# Designing a nanobody against an XRE family transcriptional regulator

The target is an XRE family transcriptional regulator from a Candidatus Saccharibacteria bacterium.

Target sequence, possibly a single domain: MNEAKLRKSIGSNLQKARKAKRLTQREVAEAVGLTTNYYATLEQGAAIASVETLYAVFKFLGVKASSIFPDRA

Starting nanobody, numbered sequentially: QVQLQESGGGLVQTGGSLRLSCKASGRTSSISTVAWSRQAPGKQREFVASIQMSDGDPYYSGSVKGRFTVSRDNAKETVYLQMNDLKPEDSAVYYCAALAKDYDSPGGRNRNYWGRGTQVTVSS

Computed backbone of the complex, before any changes:
């Protein structure tokens, strides 16, 4: 999977997880120390976050890493 | 609908320890995640740690992993942050947040509920 597809896949999965919890982008961003705009760019696949940032987000949302990161195995 | 109050902050020397508490009250049964964050003057709020209330699964930022421990006491509706080996860069206001259902929201929306914060100051 190329980098752009990876970013979009991760972003889409973050959005799905957030919406399943019925949270706004602002609420997620504030919990993990991001601006709302930056978090929005992550969901859009327009930026790549560090692994640490992505873990903070999905751990806050209470979902497994497999829900966010594409499965390669 | 959920109220949070942090306590346990204070002044401590480098290498010392503090234990923060986040006491939840109100309609606490829907709390799913509690997170700790901190904000030093002039800096952006940063994630510190989180814990899932269902199974106690914790997560830590790299800057605190190995030194801080998050835990829960469901009977007391309290989450703790044990901070060991404190460093001057740990100085900040520490906030807890709870992800919980907003019972006043149509459709069962979730939201964050935030505490007022507690100051931690680590001296050289």
């Amino acid at each position: 999977m190329n980098e752009a597809k990876l970013r979009k896949s991760i972003g889409s999965n973050l959005q799905k997880a957030r919406k399943a919890k019925r949270l706004t982008q602002r609420e997620v961003a504030e919990a993990v120390g991001l601006t709302t705009n930056y978090y929005a760019t992550l969901e859009q696949g327009a930026a790549i976050a560090s692994v640490e940032t992505l873990y903070a987000v999905f751990k806050f949302l209470g979902v497994k890493a497999s829900s966010i990161f594409p499965d390669r195995a | 609908q959920v109220q949070l109050q942090e306590s346990g902050g204070g002044l401590v020397q480098t290498g010392g320890s503090l234990r923060l508490s986040c006491k939840a009250s109100g309609r606490t049964s829907s709390i799913s995640t509690v997170a700790w964050s901190r904000q030093a003057p002039g800096k952006q709020r940063e994630f510190v740690a989180s814990i899932q209330m269902s199974d106690g699964d914790p997560y830590y930022s790299g800057s605190v992993k190995g030194r801080f421990t998050v835990s829960r006491d469901n009977a007391k509706e309290t989450v703790y942050l044990q901070m060991n080996d404190l460093k001057p860069e740990d100085s900040a206001v520490y906030y807890c947040a709870a992800l919980a259902k907003d019972y006043d929201s149509p459709g069962g929306r979730n939201r964050n509920y935030w505490g007022r914060g507690t100051q931690v100051t680590v001296s050289s």

All structures, and all gains and losses in binding, are computed estimates rather than measurements.

## The CDRs around target Arg22, Lys59 and Phe60

The first candidate combines four nanobody mutations: p.Tyr59Asp in CDR2 and p.Gly107Ala, p.Gly108Glu and p.Asn112Asp in CDR3. Tyr59 rests against target Tyr55, Ala56 and Lys59, Gly107 and Gly108 adjoin target Arg22, and Asn112 hydrogen-bonds to the target Glu27 backbone. Upon these mutations, the complex is predicted to form less readily. No reliable binding mode emerges, and no single mutation can be blamed.

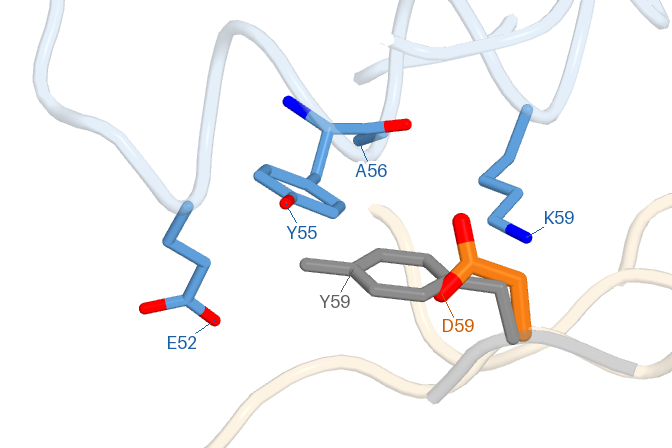
Mutation p.Tyr59Asp, laid onto the earlier pose, with the old side chain gray, the new one orange, and target Glu52, Tyr55, Ala56 and Lys59 blue. The close-ups each come from a single predicted structure, whose polar contacts are dashed; the description keeps to bonds found in a majority of the models.

The starting design remains the current lead. Mutation p.Ala35Glu replaces a CDR1 alanine that grazes target Phe60. In a word, the prediction is worse. The pose becomes uncertain, perhaps because a larger, charged side chain suits this nonpolar spot poorly.

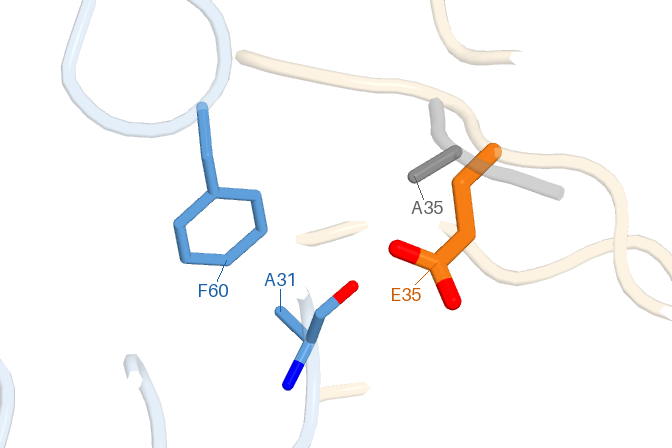
Mutation p.Ala35Glu with target Ala31 and Phe60.

Next come p.Asp57Tyr, p.Tyr59Phe, p.Asn110Phe and p.Arg111Lys. Besides altering Tyr59, they replace a CDR2 salt bridge to target Lys59, a CDR3 hydrogen bond to the target Lys21 backbone, and an arginine skimming target Leu23 and Glu27. The set is predicted to be detrimental to binding relative to the current lead. The nanobody has no dependable placement, possibly reflecting the two lost polar links.

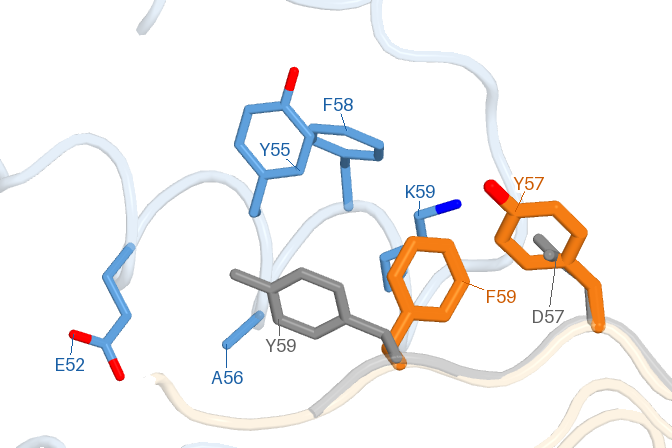
Mutations p.Tyr59Phe and p.Asp57Tyr, laid onto the earlier pose, with target Tyr55, Ala56 and Lys59.

Another candidate carries p.Asp57Gln, p.Tyr59Met, p.Gly108Trp and p.Arg111Asn, altering the same two CDR2 contacts and the light CDR3 contacts with target Arg22, Leu23 and Glu27. It is predicted to be affinity-lowering. Its pose is unresolved, and the lost charges, missing ring and added bulk could each contribute.

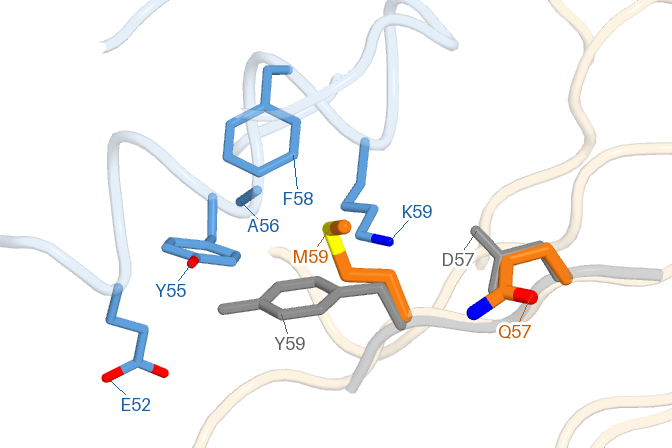
Mutations p.Tyr59Met and p.Asp57Gln, laid onto the earlier pose, with target Tyr55, Ala56 and Lys59.

Mutations p.Thr33Ile, p.Tyr59Ser, p.Gly107Arg and p.Arg109Phe span all three CDRs. Thr33 lies against target Phe60 and hydrogen-bonds to its backbone, while Arg109 leans on target Arg22 and pairs with target Glu27. With these mutations, the modelled complex forms less readily. No clear pose results. Tyr59 has changed only alongside other residues, so its own importance remains unknown.

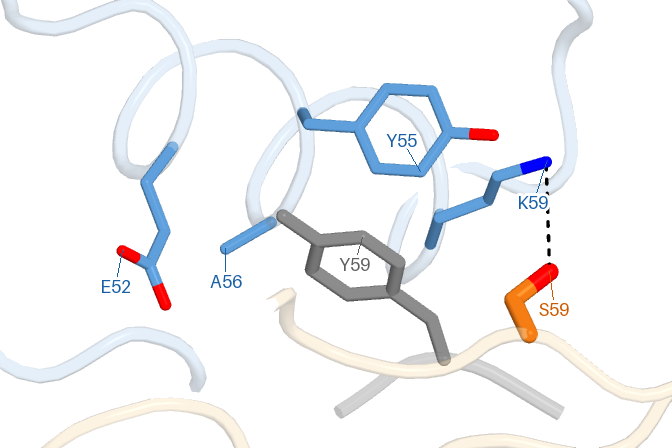
Mutation p.Tyr59Ser with target Glu52, Tyr55, Ala56 and Lys59.

## CDR3 and the patch around target Leu23

Taken alone, p.Arg109Ile replaces the arginine bridging to target Glu27. The computed verdict is worse. The pose is in doubt, plausibly because isoleucine has neither the reach nor the charge for that salt bridge.

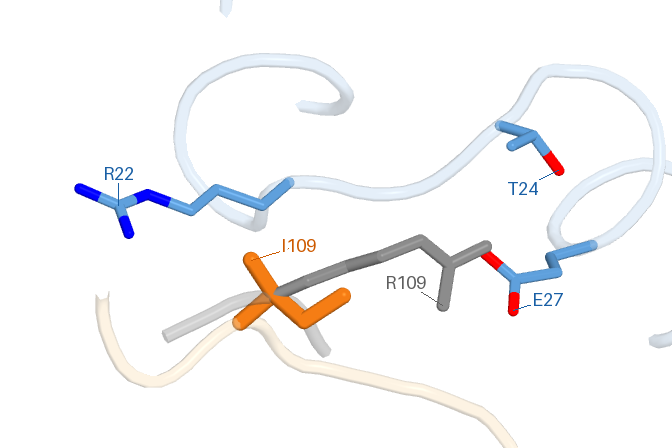
Mutation p.Arg109Ile with target Arg22, Thr24 and Glu27.

Mutation p.Asn110Val replaces the amide that hydrogen-bonds to the target Lys21 backbone and touches target Lys21 and Leu23. It is predicted to be detrimental to binding. No settled arrangement appears. Valine's side chain cannot hydrogen-bond, which may leave the loop less well anchored.

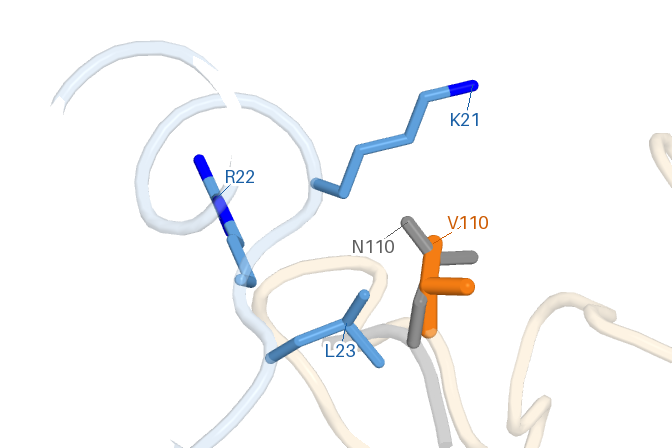
Mutation p.Asn110Val with target Lys21, Arg22 and Leu23.

Mutation p.Leu99Ile moves the branch point of a side chain nestled against target Leu23 and Phe60. The candidate is predicted to be affinity-enhancing and becomes the current lead. Ile99 keeps both partners, nanobody Ala35 now packs against target Phe60, and Asn110 gains a backbone hydrogen bond with target Arg22. The new shape may let neighboring residues settle closer.

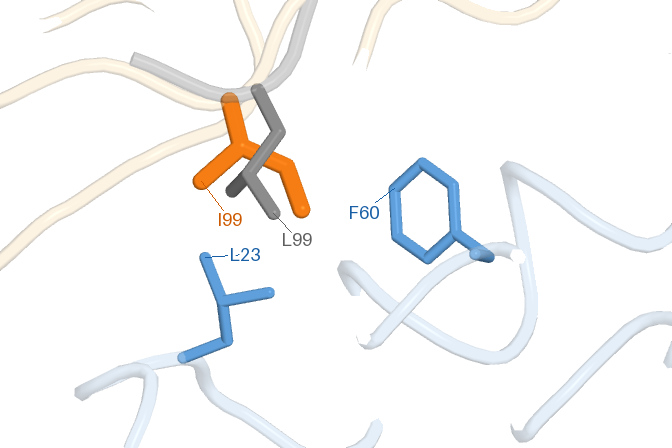
Mutation p.Leu99Ile with target Leu23 and Phe60.

On this background, p.Asn110Leu replaces an asparagine that now touches and hydrogen-bonds to both target Lys21 and Arg22. Upon mutation, the complex is predicted to form far less readily. There is no trustworthy pose. Leucine is similar in size to asparagine, which suggests that the loss of polarity matters.

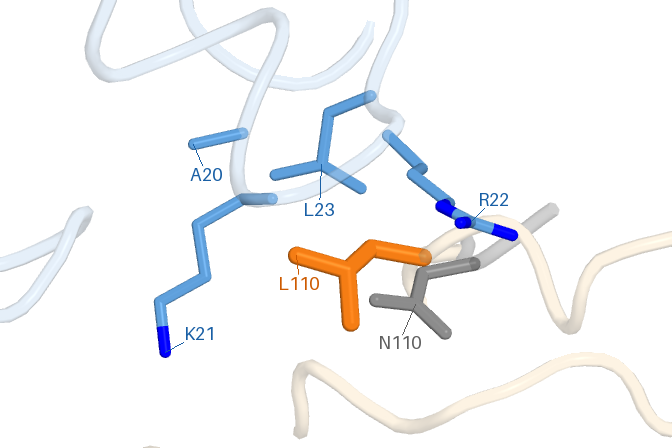
Mutation p.Asn110Leu, laid onto the earlier pose, with target Lys21, Arg22 and Leu23.

Mutation p.Asn110Trp puts a double ring in place of that same hydrogen-bonding asparagine. The prediction, in short, is much worse. The pose is again undefined, and the bulky indole probably cannot reproduce the amide's bonding geometry.

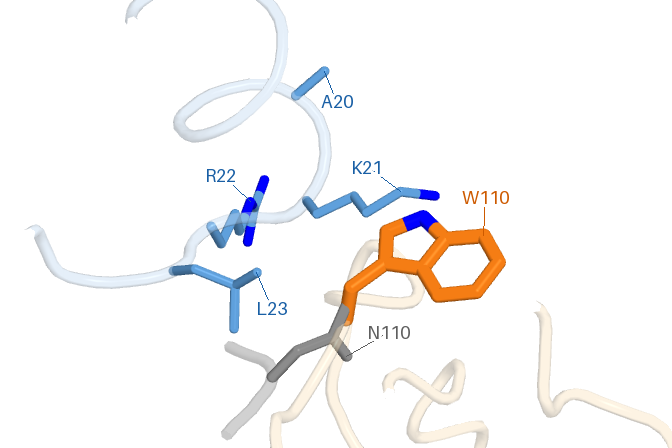
Mutation p.Asn110Trp with target Lys21, Arg22 and Leu23.

Mutation p.Asn112Ile replaces a residue that touches target Glu27 and hydrogen-bonds to its backbone. Relative to the current lead, it is predicted to be highly beneficial for binding, and it is carried forward with Ile99. Ile112 gives up the hydrogen bond but contacts target Leu23, Glu27 and Phe60. Covering that largely hydrophobic patch probably outweighs the lost bond.

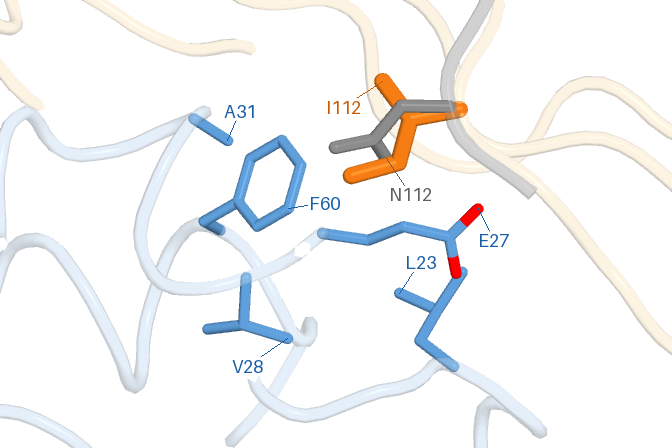
Mutation p.Asn112Ile with target Leu23, Glu27 and Phe60.

Mutation p.Asn110Tyr places a phenol where asparagine bonds to the backbone of target Lys21 and Arg22. It is predicted to be affinity-lowering, and the current lead stands. Tyr110 lies against target Lys21 and Leu23 and bonds to Lys21 through its own backbone, while nanobody Arg109 gains contacts with target Arg22. These apparently fall short of replacing asparagine's bonds on this background.

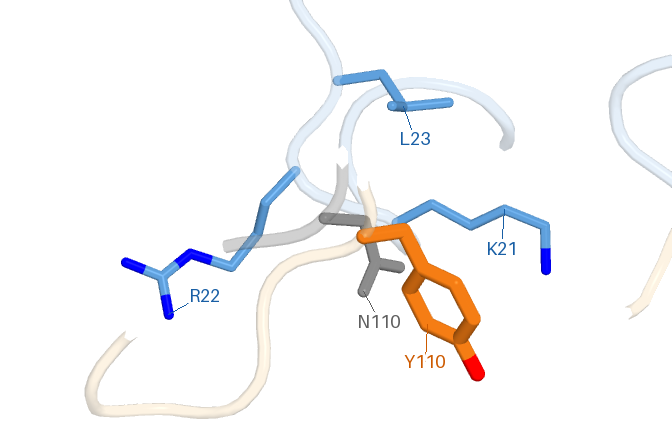
Mutation p.Asn110Tyr with target Lys21, Arg22 and Leu23.

## CDR2 and target Lys59

Mutation p.Asp57Tyr, now alone, replaces the aspartate paired with target Lys59. The modelled complex forms much less readily. Tyr57 only brushes the lysine. In the framework, Ser37 gains a hydrogen bond to the target Ala31 backbone and Phe47 loses target Val32, suggesting that the nanobody shifts without its salt bridge.

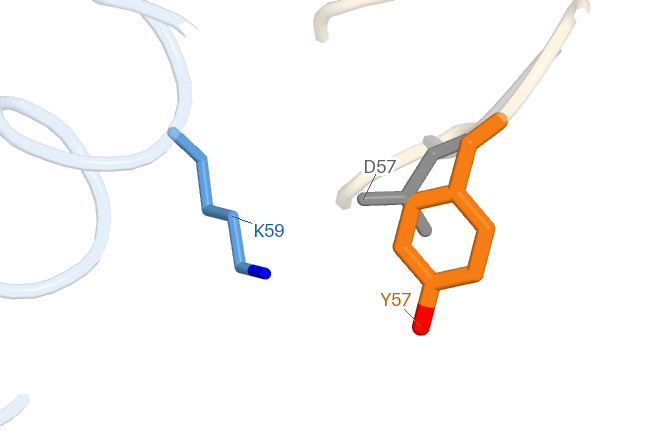
Mutation p.Asp57Tyr with target Lys59.

Mutation p.Asp57Gln offers target Lys59 a neutral amide in place of the carboxylate. Put briefly, the prediction is far worse. Gln57 makes no lasting target contact, and the same framework changes appear. Two dissimilar neutral residues give one result, pointing to the negative charge as the important feature.

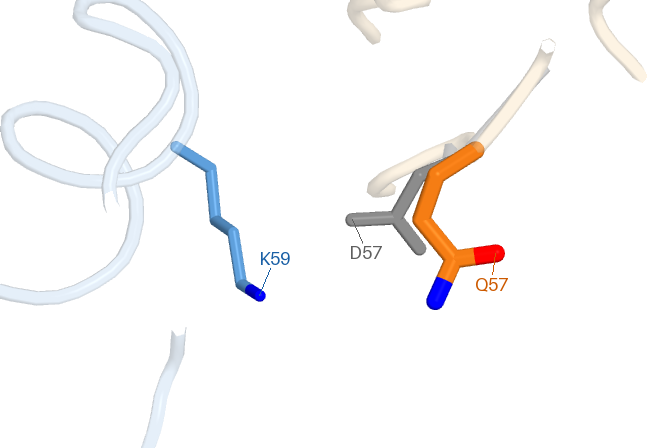
Mutation p.Asp57Gln with target Lys59.

## The loops facing target Lys21, Lys59 and Phe60

The next candidate combines p.Ser32Asp, p.Thr33Leu, p.Pro58Thr and p.Asn110Ser. Ser32 and Asn110 hydrogen-bond to target Lys21, Thr33 bonds to the target Phe60 backbone, and Pro58 just reaches target Lys59. The set is predicted to be severely detrimental to binding. No convincing pose remains. Disturbing three hydrogen-bonding residues at once may be responsible, although their effects cannot be separated.

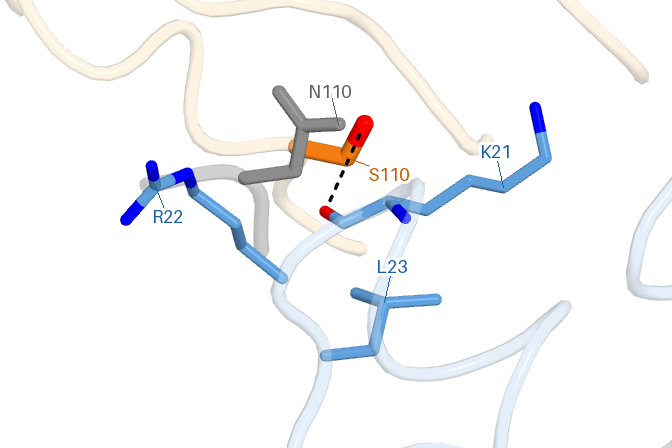
Mutation p.Asn110Ser with target Lys21, Arg22 and Leu23.

Mutations p.Ile99Leu, p.Lys101Leu, p.Tyr103Pro and p.Asn110Tyr all fall in CDR3. Ile99 touches target Leu23 and Phe60, and Asn110 bonds to target Lys21 and Arg22, whereas Lys101 and Tyr103 have no persistent target contact. The candidate is predicted to be affinity-enhancing and becomes the current lead, retaining Ile112.

Leu99 now also reaches target Lys21 and Leu61, Tyr110 repeats its contacts with target Lys21 and Leu23, and Arg109 rests on target Arg22. Leu101 and Pro103 make no steady contact but might reshape the loop. Tyr110 alone was unfavorable and Ile99 earlier outperformed leucine, so the gain appears to depend on context and belongs to the combination.

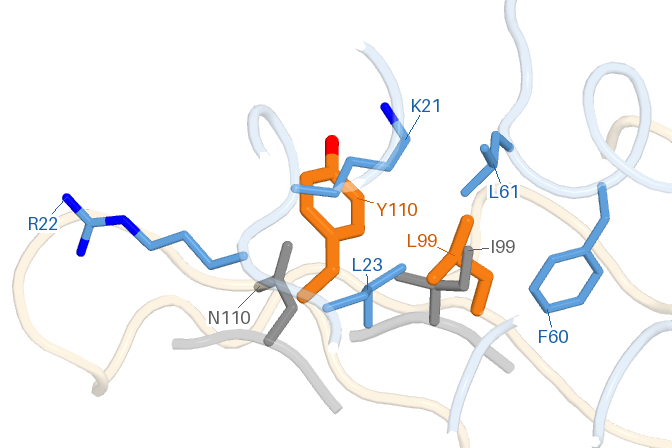
Mutations p.Asn110Tyr and p.Ile99Leu with target Lys21, Arg22, Leu23, Phe60 and Leu61.

Mutation p.Ser50Lys replaces a small CDR2 residue in glancing contact with target Lys59. Upon this mutation, the complex is predicted to form far less readily, and the current lead is kept. The pose becomes unreliable, perhaps because the new lysine crowds and repels the target's.

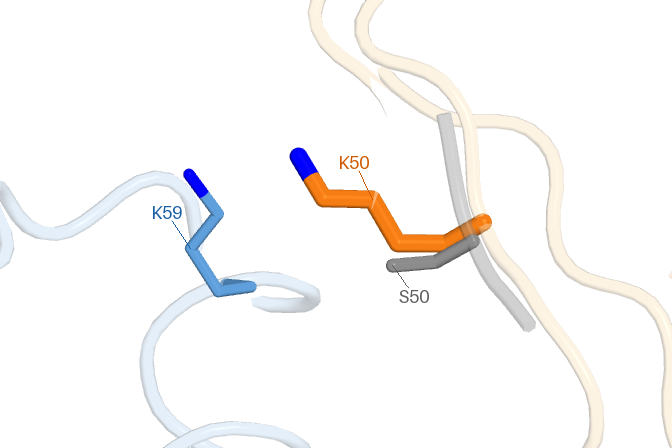
Mutation p.Ser50Lys with target Lys59.

## The interface as a whole

The best design carries p.Lys101Leu, p.Tyr103Pro, p.Asn110Tyr and p.Asn112Ile, with leucine restored at position 99. It has a confidently modelled interface and is predicted to bind far better than the starting design.

Final sequence: QVQLQESGGGLVQTGGSLRLSCKASGRTSSISTVAWSRQAPGKQREFVASIQMSDGDPYYSGSVKGRFTVSRDNAKETVYLQMNDLKPEDSAVYYCAALALDPDSPGGRYRIYWGRGTQVTVSS

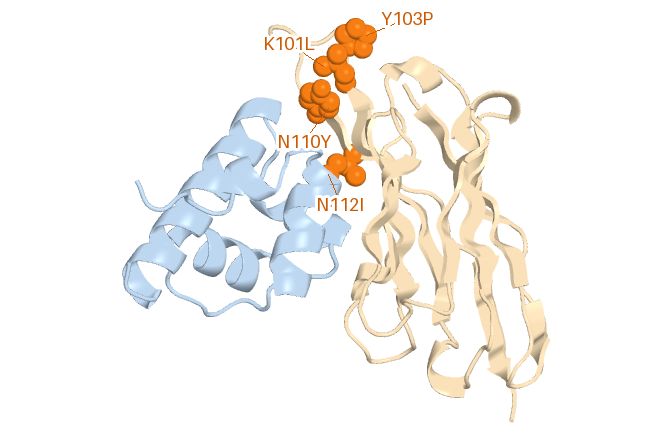
The whole final complex, with the target pale blue, the nanobody pale orange, and side chains that differ from the start as orange spheres.

The predictions favor hydrophobic cover for target Leu23 and Phe60, supplied by isoleucine at nanobody position 112 and leucine or isoleucine at 99, depending on the surrounding loop. They also favor aspartate at 57 opposite target Lys59. Position 110 suits asparagine, or tyrosine within the altered CDR3, and arginine is preferred to isoleucine at 109.

Further contacts come from nanobody Thr33 on target Phe60, Gln52 on the target Lys59 backbone, Tyr59 on target Tyr55, Ala56 and Lys59, Phe47 on target Val32 and Ala56, and Trp114 on target Glu30 and Ala31. None of these was tested alone.

The predictions disfavor a neutral residue at nanobody position 57, glutamate at 35, lysine at 50, and valine, leucine or tryptophan at 110.